A nanobody against a putative pterin-4-alpha-carbinolamine dehydratase

The binder covered a small surface near the N-terminus of a putative pterin-4-alpha-carbinolamine dehydratase from Flavobacteriaceae: a helical stretch with a leucine among acidic and basic side chains, and a proline in the adjoining loop. All structures and binding effects described here were predicted by a model, not measured by experiment.

Target sequence: MTLLTQDAIEKKLLRFPDWEYYENAIHVEFEFDNFKDCFSAMSRIAFECEAQNHHPNWTNVYNILTISLSTHSANGVTEKDFKLAEAIETIVEVQE

Starting nanobody: EVQLVESGGGLVQAGGSLRLSCVASGIIIEDDQVAWYRQPPGNERDWVATIYKDRSAYADSVKGRFTVSRDNAKNTLYLQMNSLEPEDTATYYCWDEDRQIWGQGTLVTVSS

Co-folded model of the target and the binder:
């Protein structure tokens, strides 16, 4: 698993405009209409995390979901983090 | 035929400016991720700048000096290079990430 350079991360983030790179991870915050929608999205994301065998550091407060992705074994951000980020964006977008 | 053709290279003194152009034909680059790379003499090809839609990213070595932009009506990618340094001497290439196509290159030489 190859650790991505900051340049590589910045290039990839052009396709993920809501995500930011800092503190050795990529981060996003989603705001849902209510807690039920937020928790539903988290449940769908959790199934995807199990499918990919890759799990976020995340926090939920009412209708706000904050997600941080990194690959602990590589001590940084890898392609696995972006693969999961792509799936997360798809889940959140489709939840309409 | 699908082509990316760079132009605008040349000899310039340190501190000067140049604008490079990359005209695409046979494809429309408007929704593609397109980039500039450069290859200094005897060295590997290095990333310079990328643009996707209205967002751009830059290599640290060129931040604040170079600006990537696109004119969708002309199907053309630009690189505005300011405050040029001898270390910027290289052949500059246009790259379309989505289509995996390189241009032929344009040589930029920065003299002291």
């Amino acid at each position: 698993m190859t650790l991505l350079t900051q340049d590589a991360i910045e290039k990839k983030l052009l396709r993920f405009p809501d995500w930011e790179y800092y503190e050795n991870a990529i981060h996003v915050e989603f705001e849902f209409d209510n807690f039920k929608d937020c928790f539903s999205a988290m449940s769908r994301i959790a199934f995807e995390c199990e499918a990919q065998n890759h799990h976020p550091n995340w926090t939920n407060v009412y209708n706000i979901l904050t997600i941080s992705l990194s690959t602990h074994s590589a001590n940084g951000v890898t392609e696995k983090d972006f693969k999961l980020a792509e799936a997360i964006e798809t889940i959140v977008e489709v939840q309409e | 035929e699908v082509q990316l053709v760079e132009s605008g290279g040349g000899l310039v003194q340190a501190g000067g400016s140049l604008r490079l152009s990359c005209v695409a034909s046979g494809i429309i680059i408007e929704d593609d991720q397109v980039a500039w790379y450069r290859q200094p003499p005897g060295n590997e090809r290095d990333w310079v700048a990328t643009i996707y839609k209205d967002r751009s990213a830059y290599a640290d070595s060129v931040k604040g000096r170079f600006t990537v932009s696109r004119d969708n009506a002309k199907n053309t990618l630009y690189l505005q290079m300011n405050s040029l340094e001898p270390e910027d001497t290289a052949t500059y290439y246009c790259w379309d990430e989505d289509r995996q196509i390189w241009g032929q290159g344009t040589l930029v030489t920065v003299s002291s």

The covered surface comprised target D7, E10, K11, L14, R15 and P17. Numbering is sequential along each chain and follows no antibody scheme. Each variant was made from, and compared with, the best design so far, called the template.

The first variant combined Y52M and Y58A in the binder's CDR2 loop. Y52 had rested against target L14 and R15, while Y58 only grazed target D7 and E10. Computed binding went down sharply, and the model could no longer place the binder reliably. Altered packing at position 52 was a plausible cause, though neither substitution was tested alone.

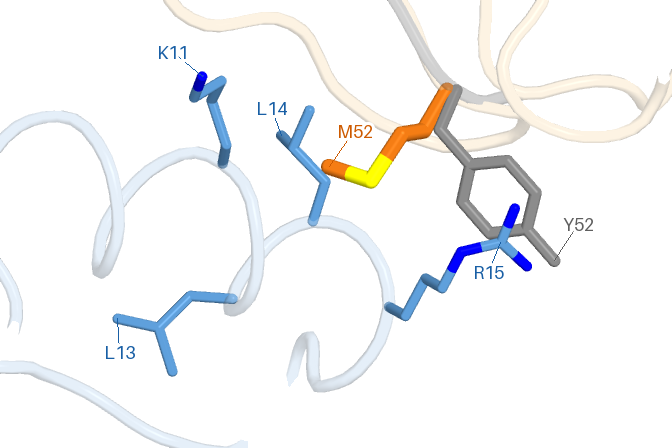
Y52M on the template's pose, with the old side chain gray, the new one orange, and target K11, L13, L14 and R15 blue. Only one of the repeated predictions is pictured each time, with dashes for its possible hydrogen bonds; only those that persist from model to model count as bonds in the text.

I28T and I29F changed CDR1 residues that had no lasting contact with the target. The pair was predicted to be tolerated, without gain, and was not kept. The new side chains also stayed clear of the target, which probably explained the indifference.

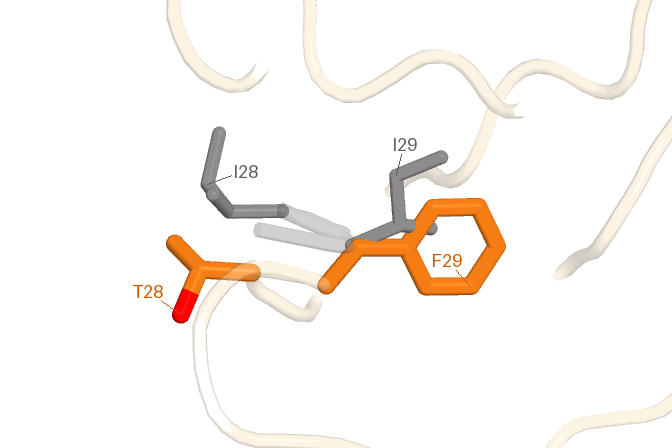
I28T and I29F, with no target residue close enough to draw.

Y52D put an aspartate where the binder's ring had lain against target L14 and R15. It was predicted to be severely damaging, and no dependable complex emerged. An acid near an arginine can look attractive, but this short, charged side chain probably could not replace the ring's nonpolar contact with the leucine.

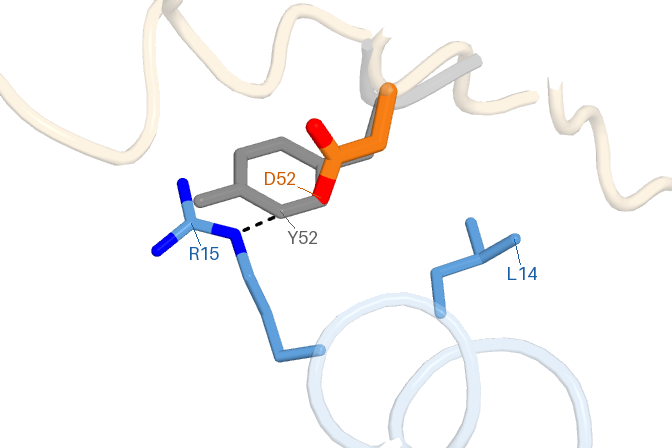
Y52D beside target L14 and R15.

The next variant paired Q33H with A57V. In CDR1, Q33 had hydrogen-bonded to target R15; in CDR2, A57 had sat against target E10 and L14. The calculation strongly disfavored the pair and found no convincing arrangement of the chains. Histidine may have missed the hydrogen bond, or the branched valine may have crowded the helix.

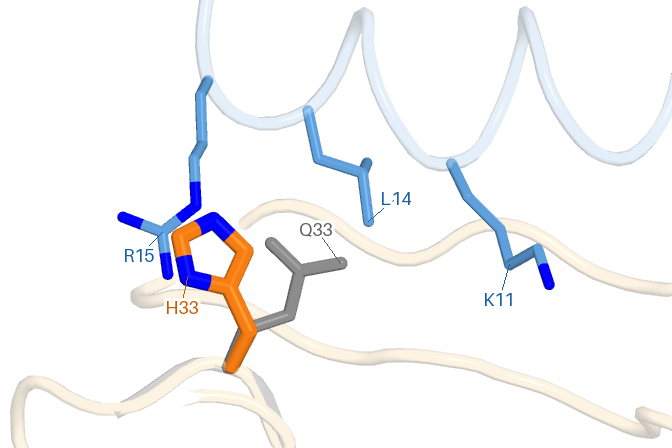
Q33H on the template's pose, with target K11, L14 and R15.

Q33W came with R55N. Binder Q33 had bonded to target R15, while R55 in CDR2 had hydrogen-bonded to the backbone of target L14 and lain along L14 and P17. The combination was predicted to be very harmful, leaving the binder's position uncertain. Tryptophan may have been too bulky, or asparagine too short to span the arginine's contacts.

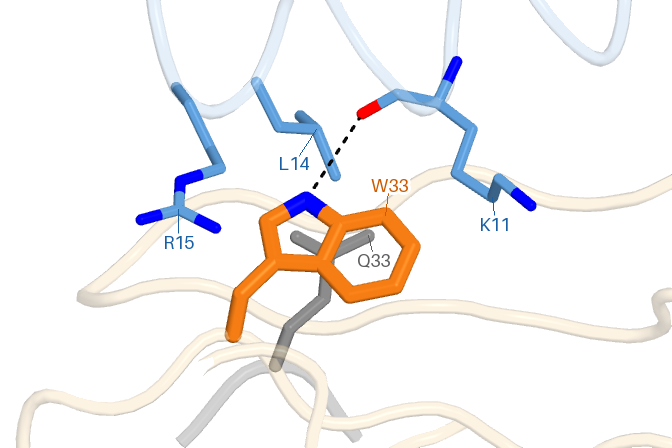
Q33W with target K11, L14 and R15.

Y52L and S56G replaced the binder's ring over target L14 and R15 and a serine that brushed L14. Computed binding hardly moved, so the template stayed. L52 preserved the packing, and G56 still skimmed L14. Elsewhere, binder Q33 settled against target R15 and binder D60 gained a backbone hydrogen bond to target D7, while binder K63 lost its salt bridge to target E10. In this combination, a nonaromatic hydrophobic side chain apparently sufficed at position 52.

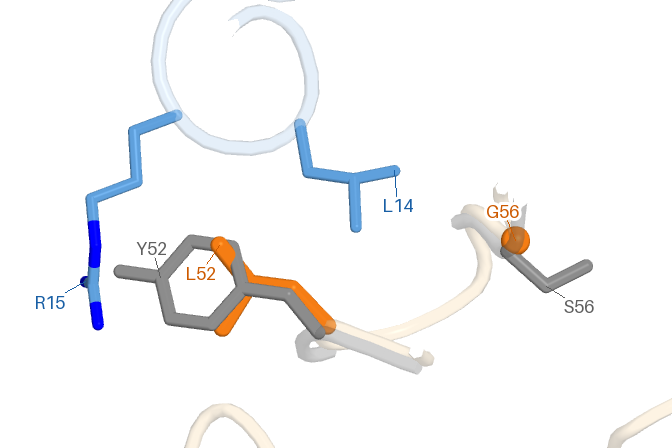
Y52L and S56G near target L14 and R15.

In CDR3, D98L replaced an aspartate that had formed a salt bridge with target R15. Computed binding fell steeply, with no reliable docking. Leucine is close to aspartate in shape but uncharged, which suggested that the charge pairing helped anchor the binder.

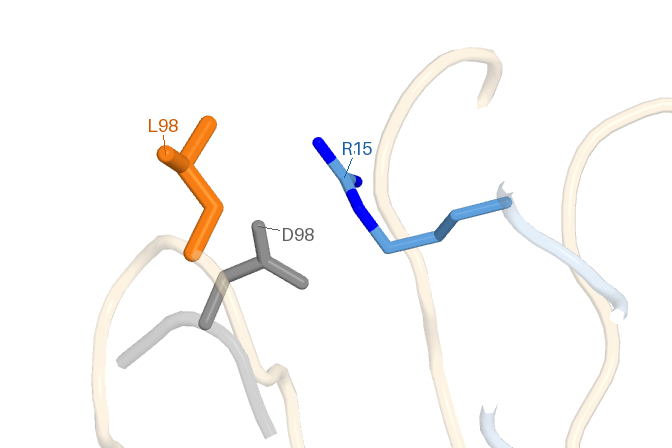
D98L beside target R15.

T50S removed a methyl group from a CDR2 residue that had pressed against target L14. It was predicted to be helpful, and the variant became the template. S50 made only glancing contact with target K11 and L14. The contacts did not explain the gain, though a smaller side chain may have eased crowding.

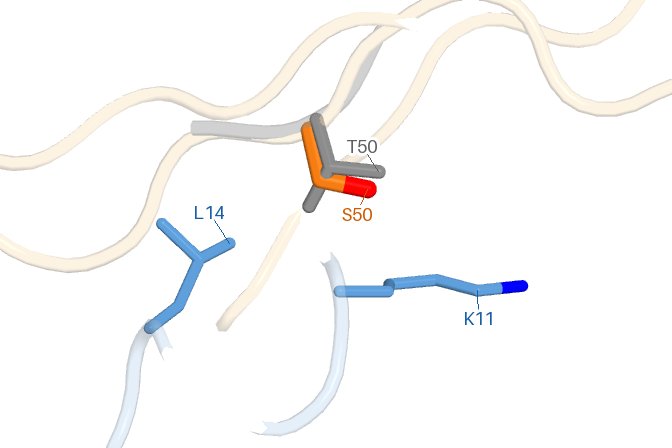
T50S with target K11 and L14.

Q33D and Y58H followed, altering the binder's hydrogen-bond partner for target R15 and a tyrosine that grazed target D7. The calculation favored the pair, and both were carried forward. D33 formed a salt bridge with R15, while H58 had no persistent contact. Binder D60 also traded a close approach of like charges with target D7 for a backbone hydrogen bond. The salt bridge was a likely contributor, but its effect was not isolated.

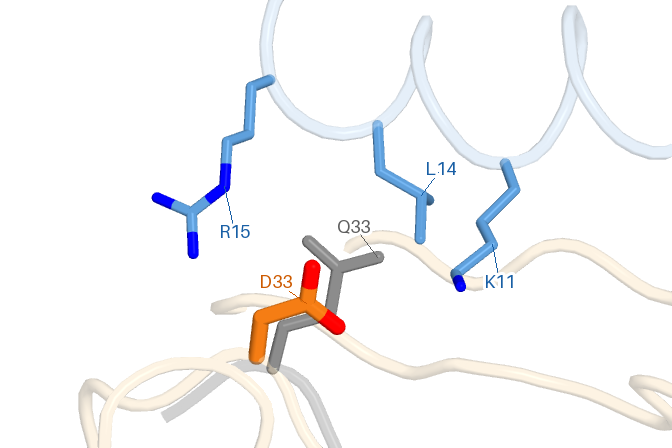
Q33D with target K11, L14 and R15.

A59D changed a CDR2 alanine that had lightly touched target D7. The substitution was predicted to be highly damaging. Both D59 and its binder neighbor D60 now held negative charge near D7, so repulsion was the likely cause.

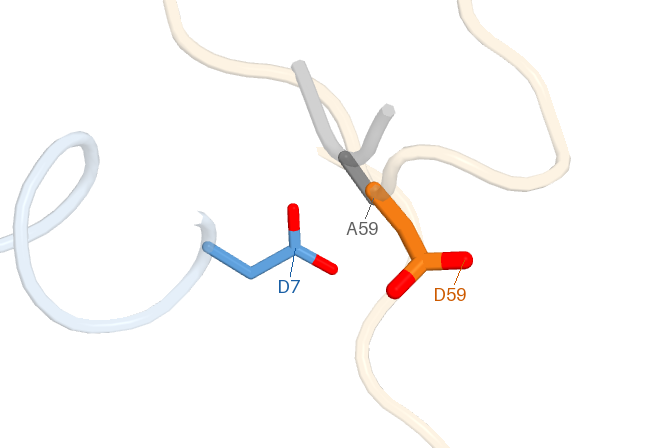
A59D beside target D7.

I51V shortened a CDR2 residue in marginal contact with target L14. It was predicted to be harmless but offered no advantage, and was left behind. V51 made no steady contact, suggesting that the original touch had mattered little.

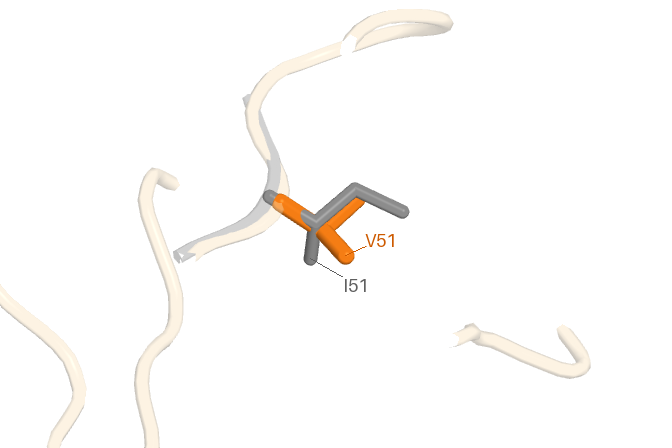
I51V, with no target residue near enough to show.

D33T and R55I replaced the binder's acid facing target R15 and its arginine along target L14 and P17. Computed binding dropped a long way, and no well-defined complex remained. Threonine cannot form a salt bridge, and an isoleucine side chain cannot hydrogen-bond to a backbone, so either loss could have been responsible.

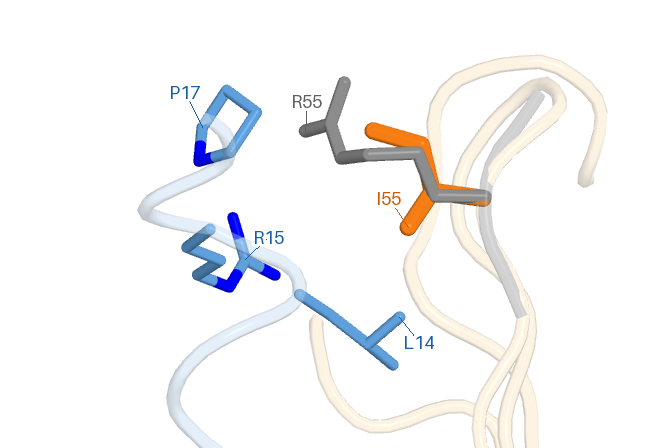
R55I on the template's pose, with target L14, R15 and P17.

Y52N was then combined with R55H. In this template, binder Y52 hydrogen-bonded to target R15 besides covering L14 and R15, and binder R55 still held target L14 and P17. The variant was heavily disfavored by the calculation and could not be placed with confidence. Both replacements were shorter and may have left the leucine poorly covered.

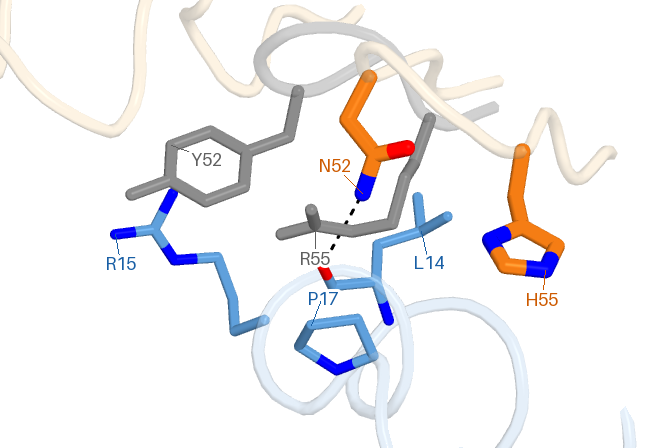
Y52N and R55H with target L14, R15 and P17.

D33N and Y52K changed binder residues that both engaged target R15, the tyrosine also touching target L14. Together they were predicted to be very damaging, and the binding geometry became uncertain. Removing a negative charge and adding a positive one probably made a poor match for the arginine.

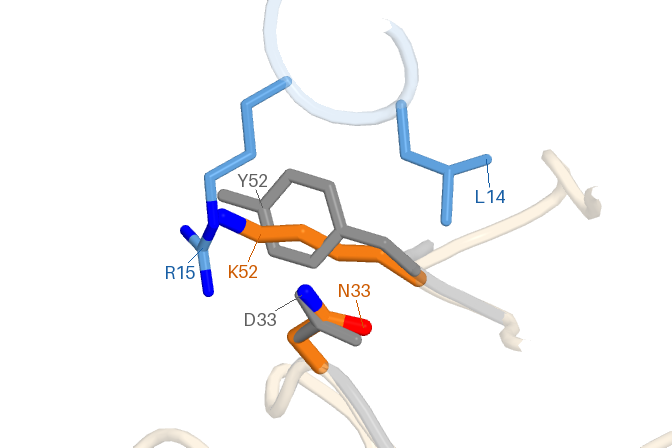
D33N and Y52K on the template's pose, with target L14 and R15.

S50D and Y52F altered the binder serine skimming target K11 and L14 and the tyrosine against target L14 and R15. Computed binding went down greatly, with no trustworthy placement. Phenylalanine kept the ring but lacked the hydroxyl, while aspartate may have buried a charge beside the leucine. The two effects could not be separated.

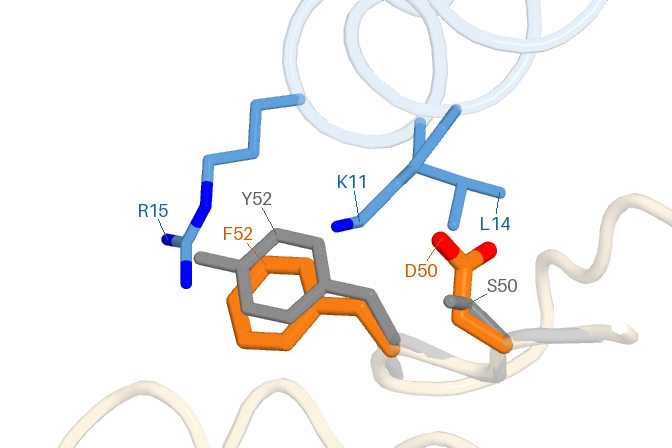
S50D and Y52F with target K11, L14 and R15.

I29F was next tried alone, at a CDR1 position without stable target contact. It was predicted to be tolerated and left the template unchanged. F29 likewise stayed off the target, consistent with a position outside the interface.

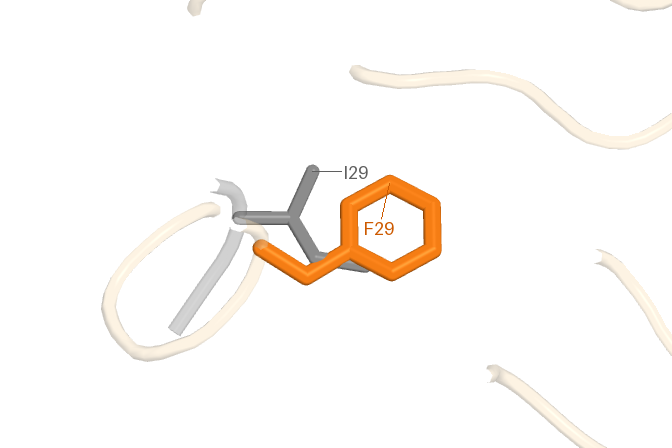
I29F, with no target residue within drawing range.

D33E and S56D lengthened the binder acid paired with target R15 and replaced the serine brushing target L14. The pair was predicted to be advantageous, and both were kept. E33 formed salt bridges with target K11 as well as R15, and binder E97 in CDR3 gained one with K11. D56 still only brushed L14. Glutamate's extra reach was a plausible explanation, although a contribution from D56 could not be excluded.

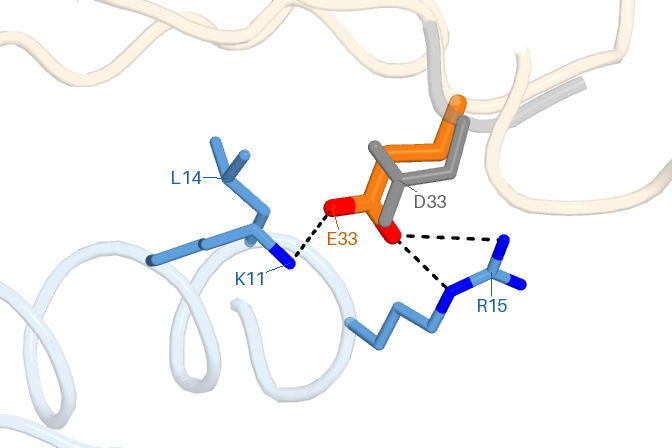
D33E with target K11, L14 and R15.

That variant was the best design overall, carrying Q33E, T50S, S56D and Y58H relative to the start. The calculation strongly favored it over the starting nanobody, though confidence in its predicted interface was moderate.

Final nanobody: EVQLVESGGGLVQAGGSLRLSCVASGIIIEDDEVAWYRQPPGNERDWVASIYKDRDAHADSVKGRFTVSRDNAKNTLYLQMNSLEPEDTATYYCWDEDRQIWGQGTLVTVSS

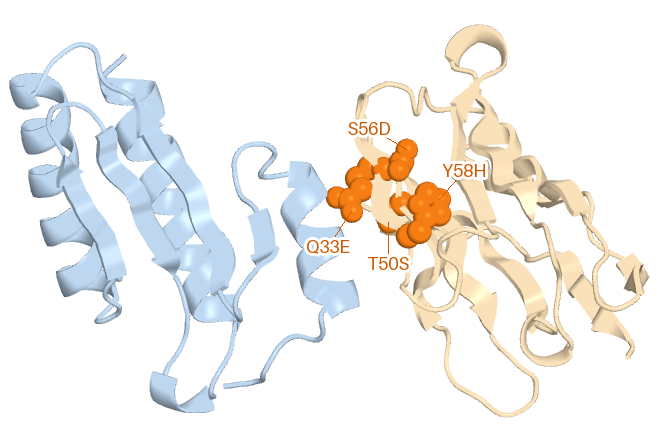
The final complex, with the target pale blue, the binder pale orange, and side chains that differ from the start as orange spheres.

The predictions favored a binder that met target K11 and R15 with acids. Binder E33 reached both, with E97 beside K11 and D98 beside R15. Around target L14 and P17, they favored nonpolar packing supported by hydrogen bonds: tyrosine at binder position 52, where leucine was tolerated alongside S56G, and arginine at 55. Small residues suited the neighboring sites, with serine at 50 and alanine at 57, although positions 55 and 57 were only ever changed together with others. In the framework, binder W47 lay against target D7 and K11, and D60 made a backbone hydrogen bond to D7; neither was varied.

The predictions argued against removing the charge at binder position 98, putting aspartate at 52, or adding an acid at 59 next to target D7. Negative charge was favored where it could reach the target's lysine and arginine while leaving the packing around its leucine intact.